# Nanobody mutations against a Corynebacterium MBL fold metallo-hydrolase

A methionine flanked by two aspartates stands out in this site, putting a greasy side chain between two negative charges. The target is an MBL fold metallo-hydrolase from an unclassified Corynebacterium, and the site is made mostly of loops, with a few helical residues. The binder is a 122-residue nanobody. All structures and outcomes here are computed predictions, and none has been tested by experiment.

Target sequence: MTDEQHNNLPTLHLDQISVGDMDNNCYLLYTKAGGTGGTGSTGGTDSTHPEHTGQALLVDAADNAHALLQLAEQHGVKITAVLTTHRHHDHVRALKDVLAATGATHYAPFLDAPALPAEVDVELHEGNTIPFAGRELKVHILRGHTPGGAALVAELEGVPHIFIGDSLFPGGLGKTTSESEFERLFHDVKQQIFDQYPDNTVIHPGHGASTTLGKERPELEDWWERRW

Starting nanobody: QVQLQESGGGLVQAGGSLRLSCAASGNIYGINIMGWYRQAPGKERELVAGITSGGGAKYADSVKGRFTISRDNAKNTVYLQMNSLKPEDTAVYYCAVDRGEYSYEVEDMDYWGQGTQVTVSS

A model of the two together, with the target as the first chain:
Amino acid sequence: MTDEQHNNLPTLHLDQISVGDMDNNCYLLYTKAGGTGGTGSTGGTDSTHPEHTGQALLVDAADNAHALLQLAEQHGVKITAVLTTHRHHDHVRALKDVLAATGATHYAPFLDAPALPAEVDVELHEGNTIPFAGRELKVHILRGHTPGGAALVAELEGVPHIFIGDSLFPGGLGKTTSESEFERLFHDVKQQIFDQYPDNTVIHPGHGASTTLGKERPELEDWWERRW
Amino acid sequence: QVQLQESGGGLVQAGGSLRLSCAASGNIYGINIMGWYRQAPGKERELVAGITSGGGAKYADSVKGRFTISRDNAKNTVYLQMNSLKPEDTAVYYCAVDRGEYSYEVEDMDYWGQGTQVTVSS
């Protein structure tokens, strides 16, 4: 039984949109807005912690700030945190505008943070957490596609979901520019992700379709041999 | 391995149109970007247009407004509609695909077609 179950926290929900000419995925983790009276309450809005309701964490303010702000507005939630997974330009086109509009706390992995076009409030290291809606969401640092990208772990209805930026896609790792960077990324992804989480873990990449660790795990030896 | 079959090239007068087509077959799992690249004699190969499986598209500045890329995911086929052709568009046009990552860069393409000649006469 998780700390969330013992603390009566509001349920975490996930929505996403794809934006820009690279089909960048932007993920919204949120808790539903208030409406949790003490009587006759229903499921995910029934919480003893109203201070944790109506909040959102945005993963990658990649493009089209208006669409990202509308996504939060459609759910009636306030973006209180933004995570930038890595430094590549296509994942940060809307970052400055979203931060300006929301006042959200900006999290980014420490190795990529100096390259970002907006101020970083919290630089993340391996094993750090992001406080969100009464939880401490685990962060892993995965090196090789960039100097160091972030992967964010959230548990949704007992299942791990990992927002992994461009470090892992269905069918392979993110692109690297040298053999040593490939080896670094392979080892980081294997040790921090594949070896730590079960097969039903859902992987949410920076572009395209999701996958699970169970689908990808059998391919690790092939990826190591082909070097990409 | 992935096989790419291009078609639709040829000779056309300036101001004319051509439609290129490229079908991918074989082990197509994980193909994320399909694109058209071109190489004129003595020049480096360059992106013309690329498209993701979700429909995101990127165009070279020299072709914006004249060329349209589209994709049929069920047939694993990418199309390039080329309108208002200019002599400067003369080149060999190559289909290429990226697997396992999202990139439009020539250096990052994993498989290439054999190319089809487009010649635009003045």

Residues are numbered sequentially along each chain, not by an antibody scheme. In the starting design, Y29 of CDR1 rests against target P170 and G171. In CDR2, T52 and the backbone of G55 and G56 hydrogen-bond to target D23, while K58 lies against target D21. CDR3 sets Y102 against target F169 and H207, Y104 against target M22, and R99 against target W228. Its D98 and D110 both form salt bridges with target K175. Each mutant is made from, and compared with, the parent sequence, meaning the best design up to that point.

1. The T52S mutant's predicted affinity sinks below that of the parent sequence. In CDR2, T52 lies against target M22 and D23 and hydrogen-bonds to the aspartate. Serine keeps the hydroxyl but lacks the methyl group, and the mutant cannot be placed reliably on the target. The branched threonine probably supplies packing and holds its hydroxyl in position. T52 stays.

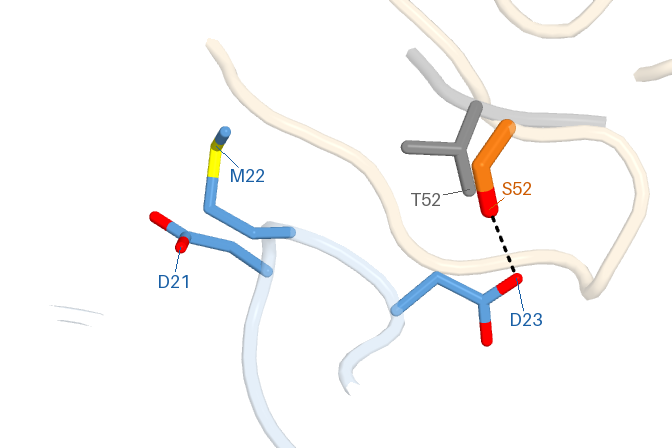
T52S beside target D21, M22 and D23, with the old side chain in gray, the new one in orange and target residues in blue. These views use one predicted model apiece and draw its polar contacts as dashes; the text goes by what most predictions agree on, which may be fewer bonds.

2. D98V is predicted to leave the nanobody far better able to bind the target. This CDR3 aspartate forms a salt bridge with target K175, whereas valine only grazes the lysine, so the contacts do not explain the gain. One possibility is that the carboxylate costs more to strip of water than it earns, since binder D110 already pairs with the same lysine. D98V joins the parent sequence.

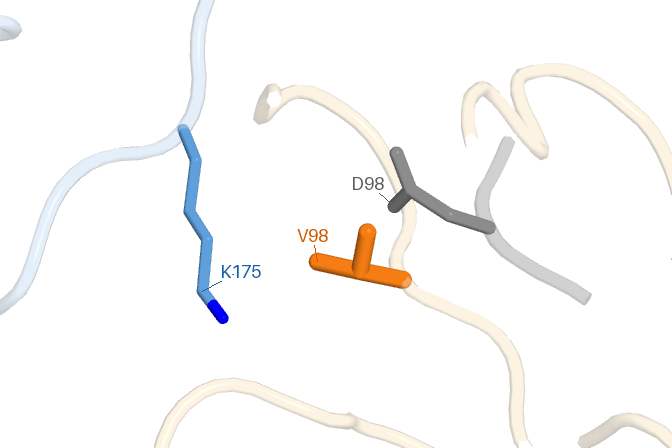
D98V beside target K175.

3. Judged against the parent sequence, G55F, A57T and E101G together confer improved binding in the prediction. In CDR2, positions 55 and 57 only brush target D23 and D21, respectively, both before and after. In CDR3, E101 lies against target K175, while the glycine makes light contact with target F169, L173 and K175. The pose shifts: binder Y29 gains packing and a hydrogen bond with target E216, and binder N32 bonds to the backbone of target P170. In exchange, R99 leaves target W228, G100 loses its backbone bond to target K175, and Y104 stops packing against target D21. Glycine may let the loop settle differently, but no mutation can be credited alone. All three are carried forward.

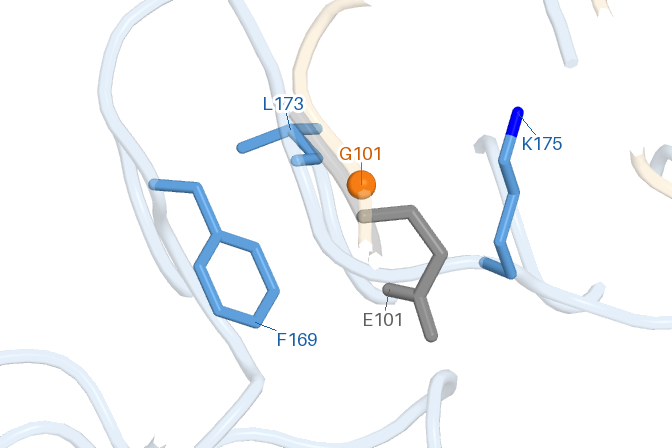
E101G near target F169, L173 and K175, with the old binder laid onto the new pose.

4. What V98L, S103L and Y104H do to modelled binding is weaken it greatly. All three lie in CDR3. L98 has no lasting contact with the target, and L103 only skims target D21 and M22. H104 still lies against target M22 but lacks the tyrosine's hydrogen bond to the backbone of target D21, perhaps because it is too short. As the pose shifts, R99 meets target G171, but N32 loses its bond to target P170, and G54 and G56 lose their backbone bonds to target D23. Changes in one loop thus reach the other two. The mutant is dropped.

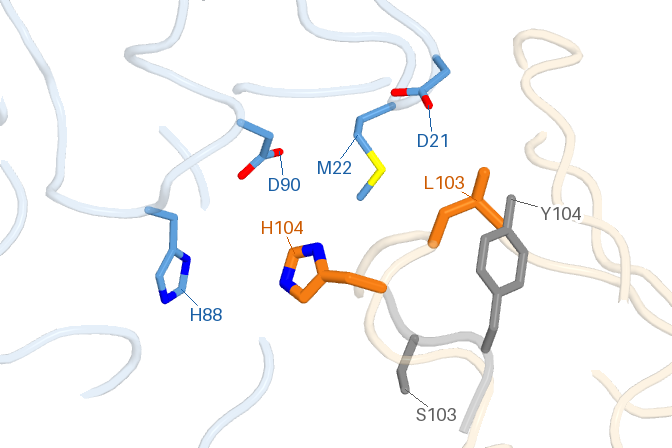
Y104H and S103L near target D21, M22, H88 and D90, with the old binder laid onto the new pose.

5. The Y102H mutant's computed affinity falls far below that of the parent sequence. Y102 in CDR3 spans target M22, F169 and H207, a surface well suited to a large aromatic ring. Histidine keeps the latter two contacts but loses the methionine. The CDR3 contacts given up in mutant 3 return, while Y29 stops packing against target E216, and the hydrogen bonds from N32 to target P170 and T52 to target D23 disappear. The smaller, more polar ring probably fills this spot too poorly to hold the other loops in place. Y102 stays.

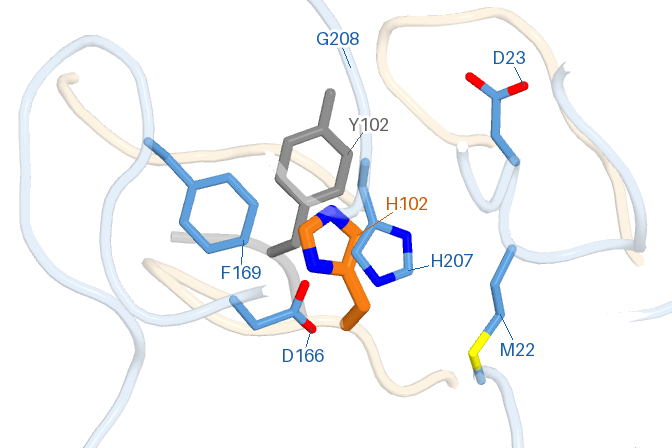
Y102H among target M22, D23, D166, F169, H207 and G208.

6. Y29G, G30Y and G54D are expected to leave the nanobody much less able to bind. In the parent sequence, Y29 of CDR1 covers target P170, G171 and E216 and hydrogen-bonds to target T211 and E216. G30 sits lightly against the same proline and glycine, and the G54 backbone in CDR2 bonds to target D23. The mutant has no dependable pose. A tyrosine moved along by one residue may point the wrong way, and D54 may repel target D23, but these effects cannot be separated. None of the mutations is kept.

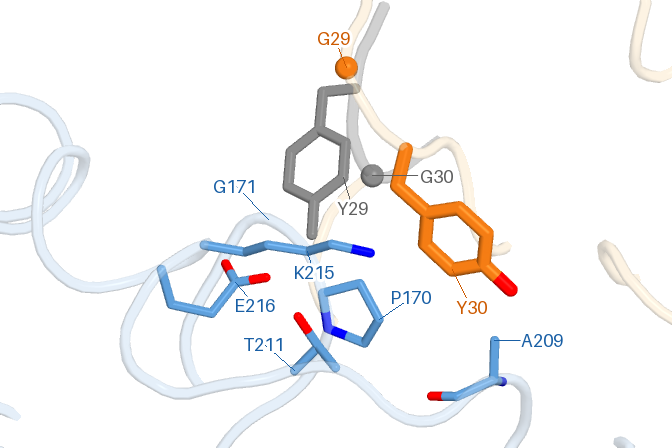
Y29G and G30Y near target P170, G171, A209, T211, K215 and E216, with the mutant laid onto the earlier design's pose.

7. Compared with the parent sequence, M109F confers essentially no change in predicted binding. Neither side chain at this CDR3 position makes steady contact with the target. Binder Y104 loses its hydrogen bond to the backbone of target D21 at no evident cost, which suggests that losing this bond is not enough to explain mutant 4. M109 stays.

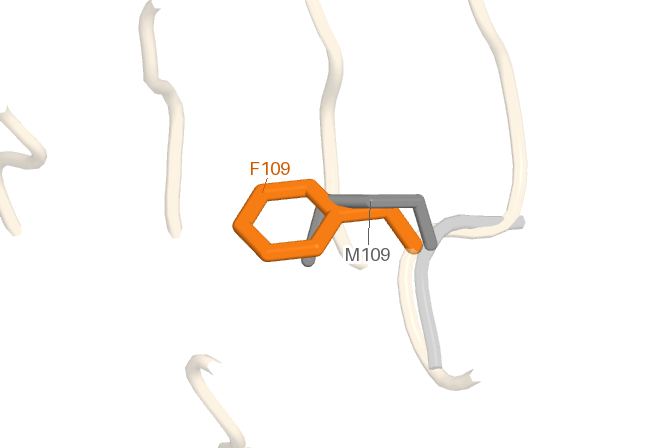
M109F, with no target residue close enough to be drawn.

8. The predicted effect of G54D, G100D and D110Y on binding is to weaken it sharply. In the parent sequence, G54 bonds through its backbone to target D23, G100 of CDR3 skims the target loop from F169 to L173, and D110 pairs with target K175. No reliable pose emerges for the mutant. Aspartate at 100 plausibly pushes a charge against a largely nonpolar loop, tyrosine at 110 cannot form the salt bridge, and D54 again puts acid near acid. Any of these could contribute, and the set is discarded.

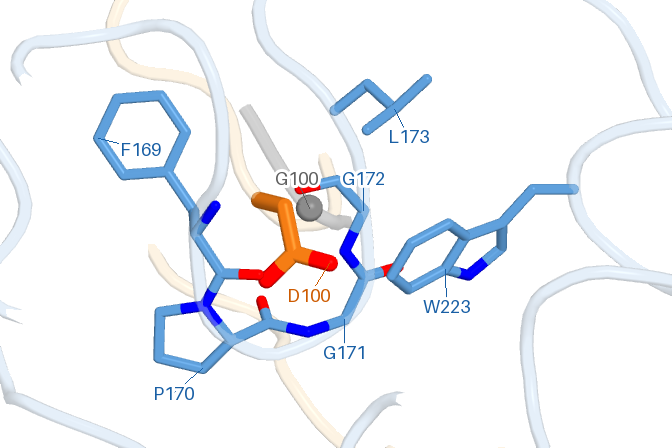
G100D near target F169, P170, G171, G172, L173 and W223, with the mutant laid onto the earlier design's pose.

9. With S53R, G54R and D110N, the expected affinity drops below that of the parent sequence. In CDR2, R53 only brushes target D23, as the serine does. R54 keeps the backbone bond to that aspartate, lies along target S18, D23 and G208, and hydrogen-bonds to target N25 and the G208 backbone. In CDR3, N110 rests on target W228, but the salt bridge to target K175 is gone. So are the bonds from N32 to target P170 and G56 to target D23. These losses may outweigh the arginine's new contacts, and the parent sequence stands.

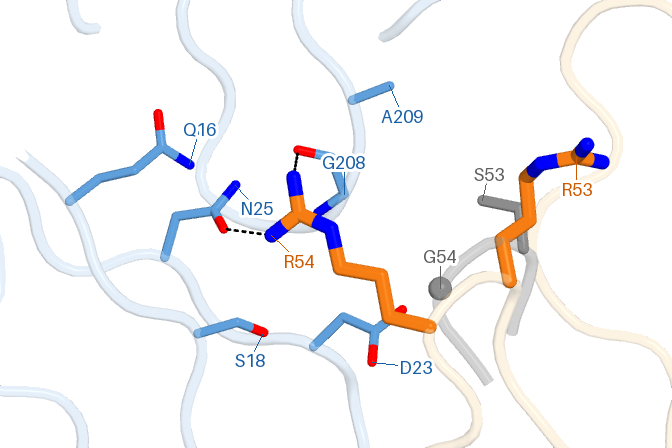
G54R and S53R near target Q16, S18, D23, N25, G208 and A209.

10. T57A is predicted to leave the nanobody about as able to bind as before. It reverses one CDR2 mutation from mutant 3, and either residue makes only glancing contact with target D21. Binder R99 gains a salt bridge with target E219 without apparent benefit. The gain in mutant 3 therefore probably comes from G55F, E101G or both. T57 remains in the parent sequence.

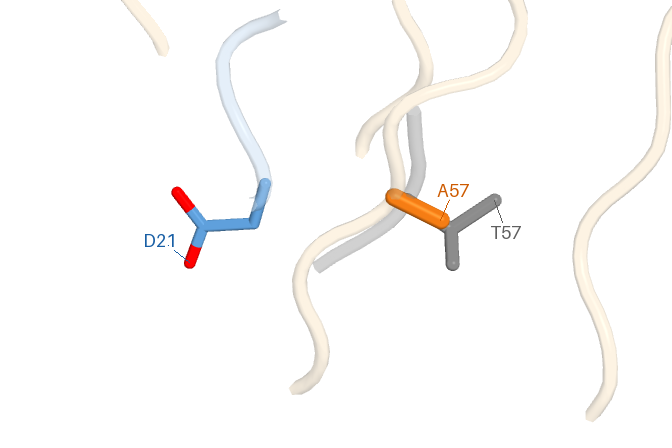
T57A beside target D21.

11. Set against the parent sequence, I33V, G54T and V106E confer better modelled binding. Neither position 33 in CDR1 nor 106 in CDR3 has a steady target contact, before or after. In CDR2, G54 offers only a backbone bond to target D23, whereas T54 hydrogen-bonds to that aspartate and also nestles against target G208 and A209. Y104 regains its packing against target D21, while T52 loses its packing against target D23. A small, neutral side chain with a hydroxyl seems to suit this spot, although G54T is not tested alone. All three mutations are carried forward.

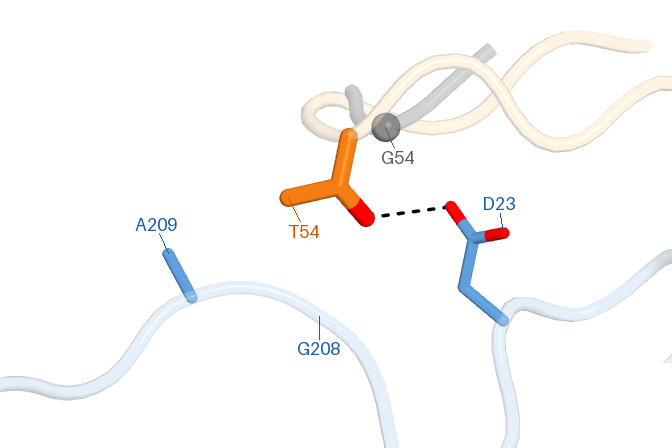
G54T beside target D23, G208 and A209.

12. What Y29N, Y102V and S103T do to predicted binding is weaken it severely. N29 only grazes target P170, G171 and E216, without the tyrosine's hydrogen bonds. V102 still meets target M22 and H207, but loses target F169 and G208 and the tyrosine's bond to the M22 backbone. Position 103 remains marginal. R99 picks up target W228, while N32, T52 and T54 lose contacts with target P170, M22 and A209, respectively. Removing two aromatic rings is the likely cause, in line with mutant 5, though their shares are unknown. The mutant is set aside.

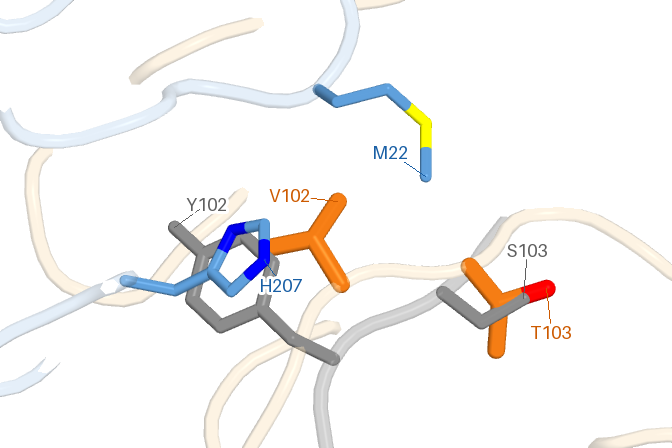
Y102V and S103T near target M22 and H207, with the old binder laid onto the new pose.

13. The Y29W mutant's affinity is computed to fall below that of the parent sequence. Tyrosine at this CDR1 position links target P170 and G171 with target T211 and the helical E216. Tryptophan instead hydrogen-bonds to the backbone of target P170 and G171 and lies against target G171, G172 and W228. The pose shifts, taking T54 off target G208 and A209 and onto D23, and breaking the bond from N32 to target P170. New contacts from R99 to target W228 and G100 to target K175 do not compensate. An aromatic ring alone seems insufficient, and tyrosine's shape and hydroxyl probably matter. Y29 stays.

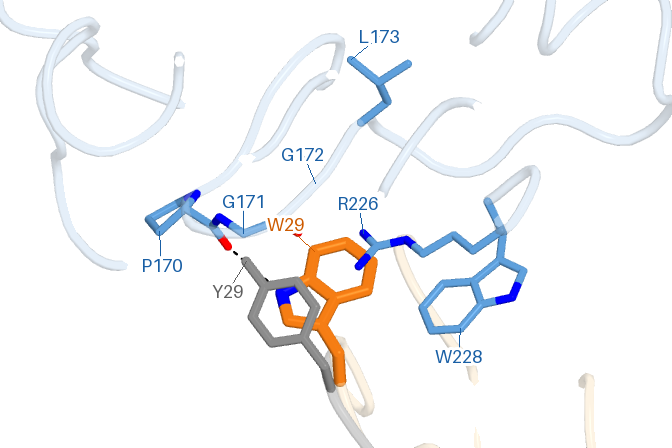
Y29W near target P170, G171, G172, L173, R226 and W228, with the old binder laid onto the new pose.

14. T52I, T54I and G56S are expected to leave the nanobody far less able to bind. Both CDR2 threonines hydrogen-bond to target D23, which an isoleucine side chain cannot do. I52 lies against target M22 and D23, and I54 loses steady contact altogether. S56 touches target D21 and D23 and hydrogen-bonds to the latter, as the glycine backbone does. Elsewhere, Y102 comes off target M22 and Y111 off target W228. Replacing the carboxylate's polar partners with hydrocarbon is a plausible cause, though G56S may contribute. The mutations are not kept.

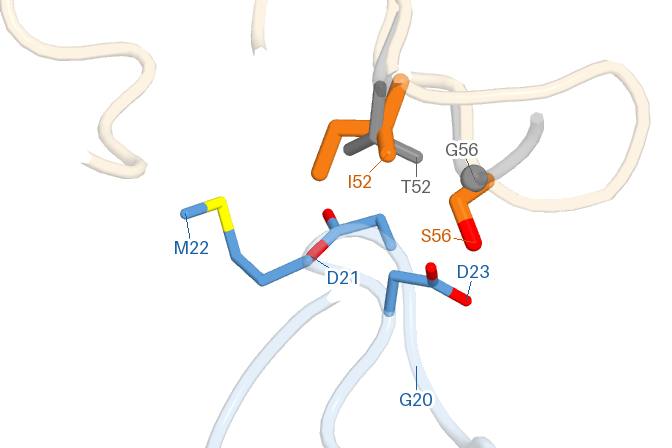
G56S and T52I near target G20, D21, M22 and D23.

15. Judged against the current parent sequence, M109F again confers no appreciable change in predicted binding. This CDR3 position still has no lasting target contact with either side chain. Binder Y29 loses its hydrogen bond to target T211, so that bond by itself appears dispensable. M109 is retained.

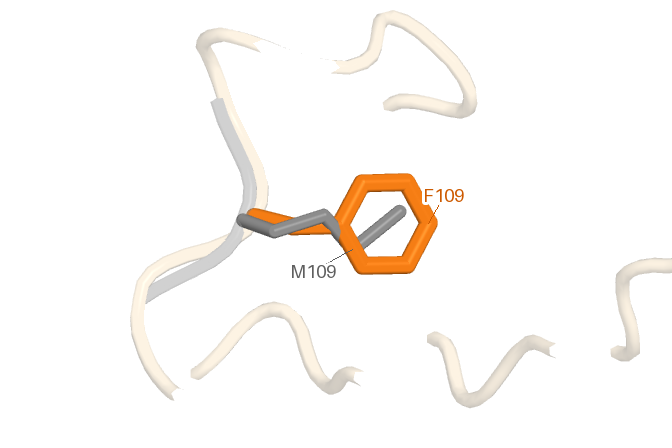
M109F, drawn without target residues because none lies close enough.

16. What K58I does to modelled binding is leave it much as it is. K58 in CDR2 lies against target D21, whereas isoleucine scarcely reaches it. Despite their opposite charges, the lysine and aspartate show no salt bridge, which may be why the contact counts for little. K58 stays.

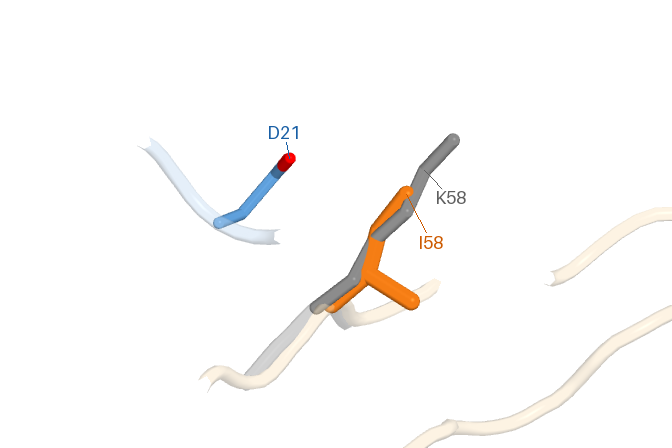
K58I beside target D21.

The best design overall is mutant 11, which carries I33V, G54T, G55F, A57T, D98V, E101G and V106E. It is predicted to bind far better than the starting nanobody, and its interface is modelled with confidence.

Final sequence: QVQLQESGGGLVQAGGSLRLSCAASGNIYGINVMGWYRQAPGKERELVAGITSTFGTKYADSVKGRFTISRDNAKNTVYLQMNSLKPEDTAVYYCAVVRGGYSYEEEDMDYWGQGTQVTVSS

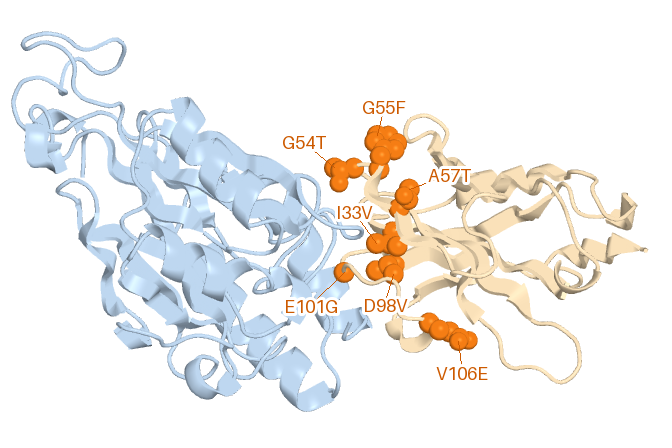
The whole final complex, with the target in pale blue, the binder in pale orange and side chains that differ from the start as orange spheres.

The predictions favor a binder built around two tyrosines. Y102 covers target M22, F169, H207 and G208, and Y29 reaches from target P170 and G171 to E216. Around target D23, they favor small hydrogen-bond donors: threonine at 52, probably threonine at 54, and the glycine backbone at 56. At target K175, they favor valine over aspartate at 98, with D110 left to supply the salt bridge. D110 and Y104, which lies against target D21 and M22, look worth keeping, although neither is changed alone. Positions 57, 58 and 109 tolerate the replacements tried.

The predictions argue against serine at 52, tryptophan at 29 and histidine at 102. On the less direct evidence of combined mutations, they also disfavor small residues in place of Y29 and Y102, isoleucines beside target D23, a charged side chain at 54, and an aspartate at 100 against the target's nonpolar loop.